The target is a bacterial zinc ribbon domain-containing protein, possibly just one domain of it. Its site is an exposed β-strand flanked by loops, where a strand of a 93-residue minibinder pairs with it.

Target: MIERTTERREFQLVALDCPSCGAPIAAEGEDVVYYCTACRNGYRFDPEGRRLVAVEVAFVSLPHTSVDLYKPFWLVSARVSIEERLAAGGVFSGLMGFFLGDRSDSLAPVGEGVFAIPAFPGPLDAVTELTRRYTEALPELGERLGERLLGGCYDEADAHKMAHFALIASEVDKPDTLQDLDYDIEFGEMRLLGVPFVRKGETLADAIFDIRI

Starting binder: SGRLVINIYEDPGNGPDIPPEDRVFTISVTEDGETEYITVKGDLDDIIDRAFDLAEAGADADEIIDSLSDLPVEPIPFDPDAVKRIYRIIKVN

Co-folded model of the target and the binder:
Amino acid sequence: MIERTTERREFQLVALDCPSCGAPIAAEGEDVVYYCTACRNGYRFDPEGRRLVAVEVAFVSLPHTSVDLYKPFWLVSARVSIEERLAAGGVFSGLMGFFLGDRSDSLAPVGEGVFAIPAFPGPLDAVTELTRRYTEALPELGERLGERLLGGCYDEADAHKMAHFALIASEVDKPDTLQDLDYDIEFGEMRLLGVPFVRKGETLADAIFDIRI
Amino acid sequence: SGRLVINIYEDPGNGPDIPPEDRVFTISVTEDGETEYITVKGDLDDIIDRAFDLAEAGADADEIIDSLSDLPVEPIPFDPDAVKRIYRIIKVN
């Protein structure tokens, strides 16, 4: 038999039954976020509790007659702040300007908003653009659907990392200024968002902005 | 994200009238974003024990798939959306 080891519980066995209705929840690969179409509830895996924990879910509200599938985004409430003025006139473009609410000069350097971040991998430029576009122009949200929302393999920490990356990447025309920028993001509540995608040959594109992944 | 994830999908054809050793399962093993599948006939507890013990011992995806291939391999098409139950073995630290 095995010798004594403290790593005995490095792995856990989890049944992927919906905690609310008992239906099996479709999951693939390294999915850590899930959606039960039977009861329309979203979940994330909690490794400490060895269970699925409820997560609020919304869907993009649009006619979906041409939708091939829904993919999950994290909606992450956030408070963005900076402690120093940008030397280049204090003007921010992209997501920094979006959050701070003053694209001319940010002398009140705190703003609140919601990041919309893909919970799945893809080409970095596509995932970054999806994050920027959905964050800057979040479509109208609707009710939970009885349709399949695919799982996602990016957890909360992954979403936070992408938020930081997207925020800085949106200011790419001022890279040396960003290297000295002292900023912070306070992350708050997180929800899942079903984003409609359509098939484009061998790839997928979201149904709102036509960004291919 | 975990380094290694194993999913065990119970075939919808399984039922109480099928002896445990004759039940069908599809196993997927995902490591670093790459997934391999195998569909086998065997007892669920045996399959779980094999996969779990190998994962805890540090086996890679190929080693786990090789161990499972000692069971009868079934050529039955796998539909991940038409399964009775899904069990997952996942790293938690």

All structures and outcomes here are computed predictions, with nothing measured in a lab. Each trial mutates the best binder so far, called the parent, and is compared with it.

## Trial 1: E56L

Binder E56, in helix 1, lies against target E10 and F11 and hydrogen-bonds to their backbone. What does E56L do?

Predicted affinity falls sharply, and the model finds no reliable binding arrangement. Leucine's side chain cannot make those hydrogen bonds, which is the likely cost.

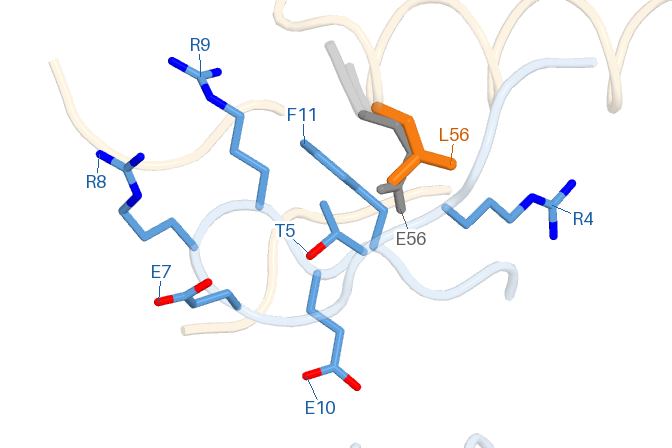
E56L near target E10 and F11, with the old side chain gray, the new one orange and target residues blue. In every panel, a dashed line is a polar contact in that particular model; some don't hold up in repeat predictions, and the text doesn't count them.

## Trial 2: V5I/R85A

Binder V5, in strand 1, contacts target E30, while R85, in strand 4, only grazes target D17 and P24. How does V5I/R85A fare?

It comes out far behind in the prediction, with no dependable placement. Added bulk or lost charge could be responsible; the two cannot be separated.

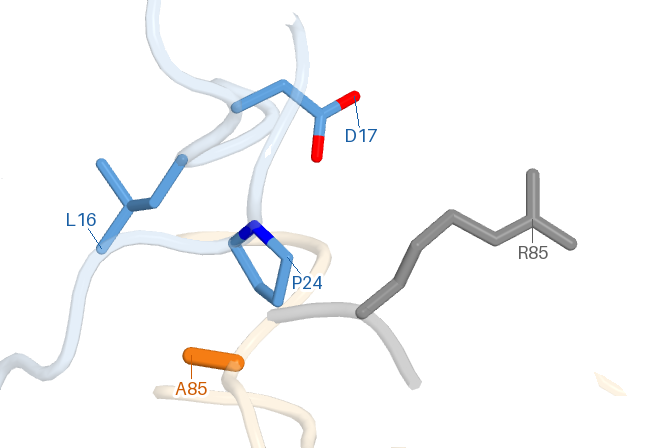
R85A, overlaid on the parent's pose, near target D17 and P24.

## Trial 3: A55S/V92F

Binder A55, in helix 1, touches target F11. Loop residue V92 pairs its backbone with target E10 and contacts Q12 and P47. What follows from A55S/V92F?

Predicted binding is much weaker, and the placement is uncertain. Serine's polarity or phenylalanine's size might be to blame.

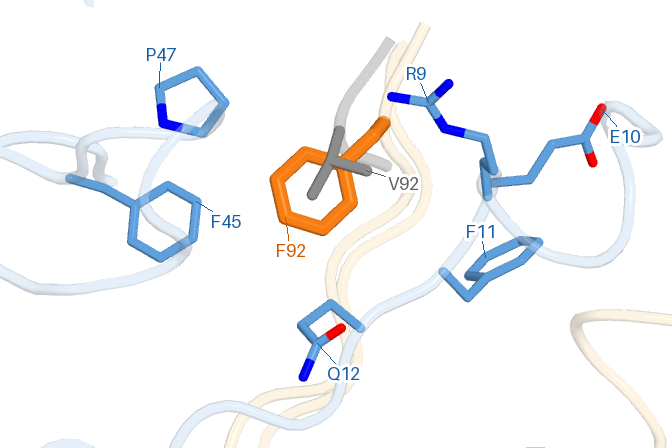
V92F near target Q12, F45 and P47.

## Trial 4: I86T/K91R

In binder strand 4, I86 pairs with and rests on target L16, while K91 touches target F11 and forms a salt bridge with E10. What does I86T/K91R change?

The pair is expected to enhance affinity and becomes the parent. Both positions keep these interactions, and binder P80 now meets target E28. The contacts neither clearly explain the gain nor credit either mutation.

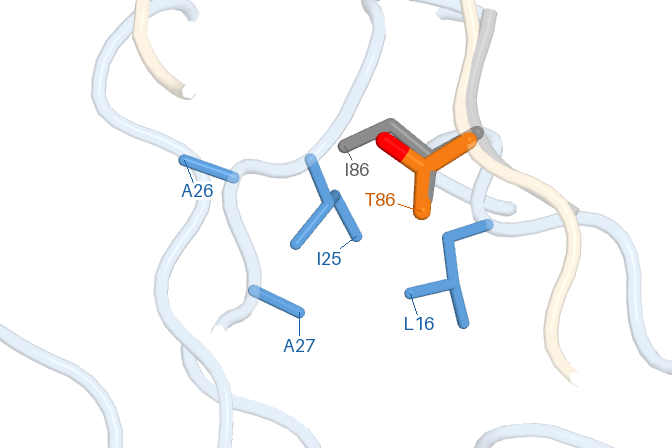
I86T beside target L16.

## Trial 5: T86M

Binder T86 holds the backbone pairing and side-chain contact with target L16. How does T86M compare?

It underperforms in silico, although methionine keeps both and also reaches target A27. Threonine and isoleucine branch at the β-carbon, which favors strands, and losing that branch may outweigh the extra contact.

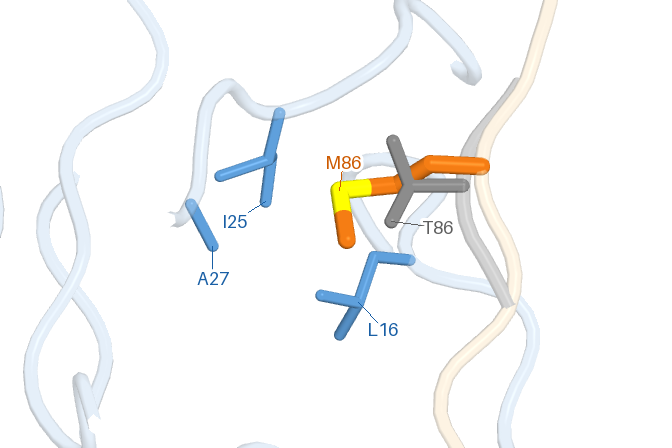
T86M near target L16 and A27.

## Trial 6: I89N

Binder I89, in strand 4, sits against target F11. What happens with I89N?

Predicted affinity drops steeply. Asparagine still touches F11, but binder L4 no longer does, and binder R88 loses its hydrogen bond to target G29. A polar amide probably unsettles the nonpolar cluster around the ring.

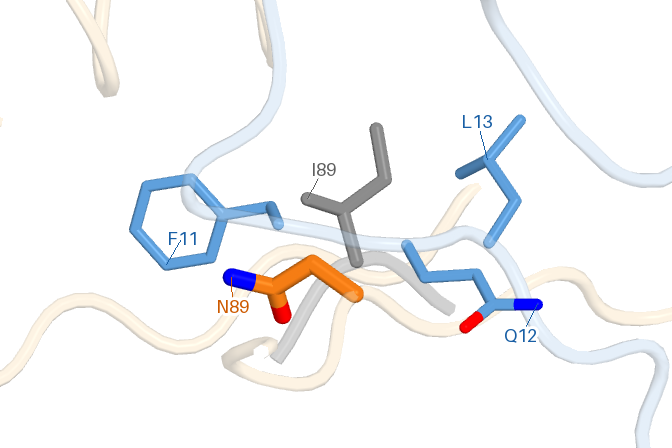
I89N near target F11 and L13.

## Trial 7: R88Y/N93Q

Binder R88, in strand 4, pairs with target V14, contacts L16, and hydrogen-bonds to Y34 and the backbone of G29 and D31. The binder's terminal N93 brushes target E10. What about R88Y/N93Q?

Predicted binding is far weaker, with no trustworthy pose. A rigid ring may fit arginine's polar niche poorly, though N93Q could contribute.

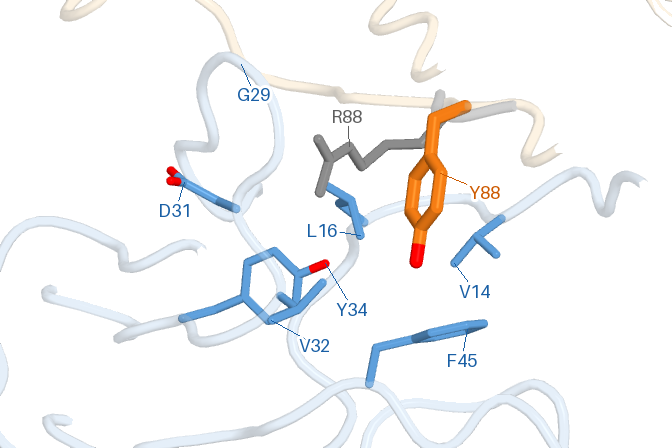
R88Y, overlaid on the parent's pose, near target G29, D31 and Y34.

## Trial 8: V92D

Besides pairing with target E10, binder V92 now nestles among target F11, Q12, F45 and P47. What is the effect of V92D?

It is expected to reduce affinity greatly, and no convincing complex emerges. Burying a charge in this largely nonpolar patch is probably costly.

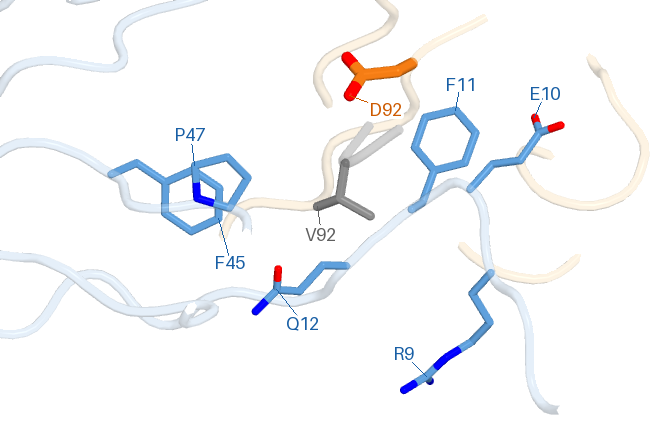
V92D, overlaid on the parent's pose, near target F11, F45 and P47.

## Trial 9: D81Y

Binder D81, in a loop, forms a salt bridge with target R148. Where does D81Y lead?

Predicted affinity rises substantially, making this the parent. Tyrosine lies against target A26, E28, R148 and L150, and hydrogen-bonds to E28 and the G151 backbone. Binder D79 takes over the salt bridge, so the ring seems to add buried surface without sacrificing the charge pair.

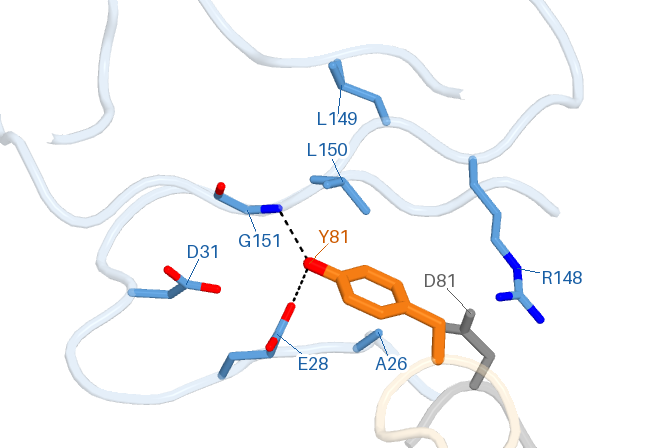
D81Y among target A26, E28, R148, L150 and G151.

## Trial 10: T86Y

Binder T86 still pairs with and touches target L16. How does T86Y do?

It underperforms badly in silico. Tyrosine adds contacts with target P24, I25 and A26, but binder R85 loses a salt bridge to target D17, and binder R88 loses contact with target L16 and A27. The ring apparently disturbs its neighbors; like methionine, it is larger and lacks a β-branch.

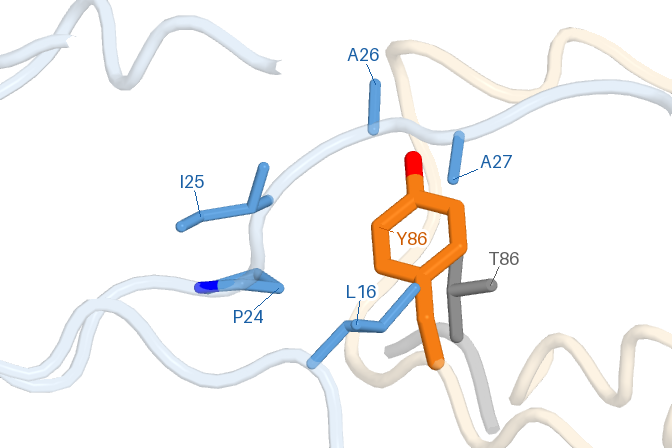
T86Y near target L16, P24, I25 and A26.

## Trial 11: D79V

Binder loop residue D79 supplies the salt bridge to target R148. What does D79V bring?

The variant comes out well behind in the prediction. Valine makes no lasting target contact, and binder G33 loses its hydrogen bond to target E30. Leaving R148 without its acidic partner is the likely cause.

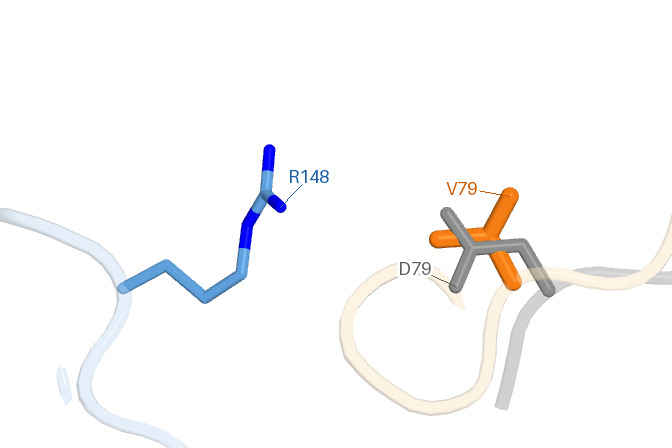
D79V near target R148.

## Trial 12: E56F/N93Q

Binder E56 contacts target R9, E10 and F11, hydrogen-bonding to the backbone of the latter two. Binder N93 bonds to the target R9 backbone. What results from E56F/N93Q?

Predicted affinity falls a long way. Phenylalanine only skims F11, glutamine has no stable contact, and binder R91 loses its salt bridge to target E10. Trial 1 suggests that losing E56's hydrogen bonds could suffice, but N93Q is never tested alone.

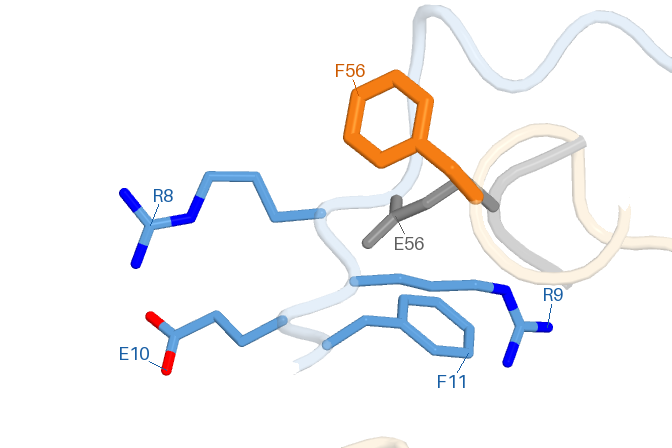
E56F near target R9, E10 and F11.

## Trial 13: R88Q

Binder R88 pairs with target V14, touches L16 and A27, and hydrogen-bonds to G29, D31 and Y34. How does R88Q compare?

It outperforms in silico and becomes the parent. Glutamine gives up A27 and G29, keeps the rest, and now also rests against Y34. Binder Y81 lets go of target E28, while binder V92 gains target E10 and P47. The shorter, neutral side chain may fit more snugly while preserving useful hydrogen bonds.

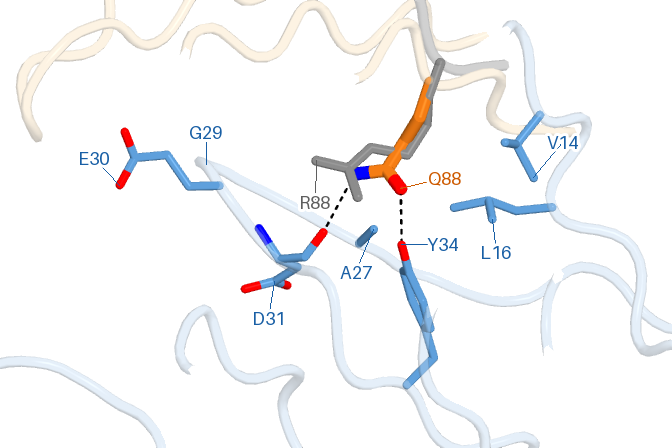
R88Q near target L16, D31 and Y34.

## Trial 14: F52W

Binder F52, in helix 1, covers target R9, F11, Q12 and L13. What does F52W do?

Predicted binding is essentially unchanged, so the parent stays. Tryptophan keeps these contacts and hydrogen-bonds to the F11 backbone, while binder V92 loses touch with F11. Either ring appears to serve.

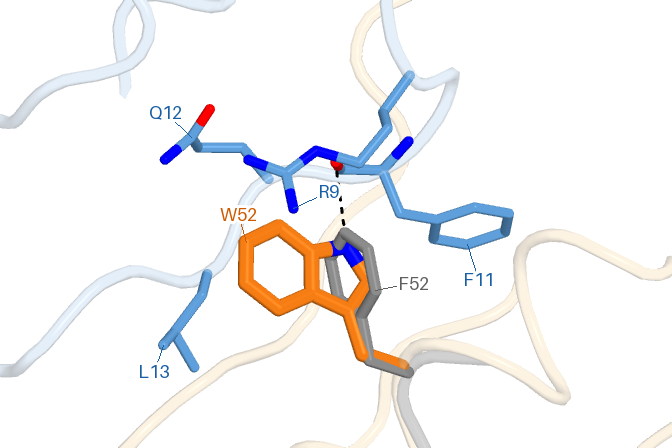
F52W near target R9, F11, Q12 and L13.

## Trial 15: Q88G

Binder Q88 pairs with target V14, contacts L16 and Y34, and hydrogen-bonds to D31 and Y34. What happens with Q88G?

Predicted binding is much weaker. Only the V14 pairing survives at this position, and binder Y81 loses its bond to target G151. Glycine probably empties the niche and loosens the strand.

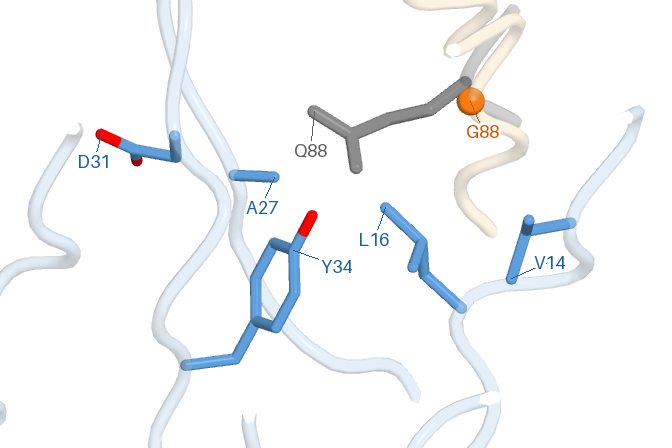
Q88G near target V14, L16, D31 and Y34.

## What the predictions favor

The best design comes from trial 13. It carries D81Y/I86T/R88Q/K91R and far outperforms the start in silico.

Final binder: SGRLVINIYEDPGNGPDIPPEDRVFTISVTEDGETEYITVKGDLDDIIDRAFDLAEAGADADEIIDSLSDLPVEPIPFDPYAVKRTYQIIRVN

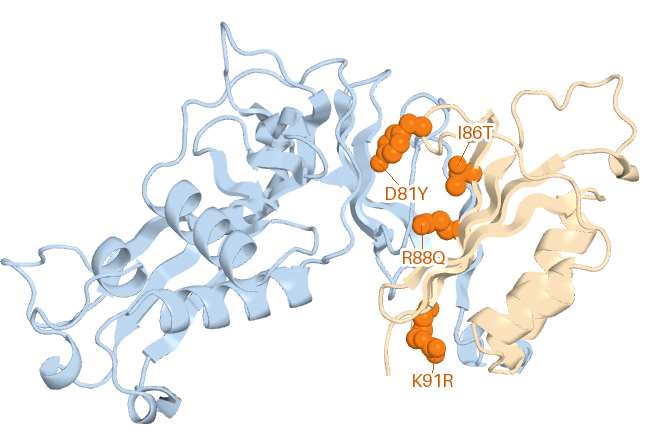
The final complex, with target pale blue, binder pale orange and side chains that differ from the start as orange spheres.

The predictions favor backbone pairing of binder positions 86, 88, 90 and 92 with target L16, V14, Q12 and E10. Along this stretch they prefer a compact, β-branched residue at 86, glutamine at 88 to bond with target D31 and Y34, and nonpolar residues at 89 and 92 for target F11 and F45. Arginine at 91 maintains the salt bridge to target E10.

On the binder's helix, they favor an aromatic ring at 52 and glutamate at 56 to bond with the target backbone. Near target R148 and L150, they favor tyrosine at 81 supported by aspartate at 79.

They argue against bulk at 86, glycine at 88, asparagine at 89, aspartate at 92, and nonpolar replacements at 56 or 79. Extra contacts at one position do not by themselves mean stronger predicted binding.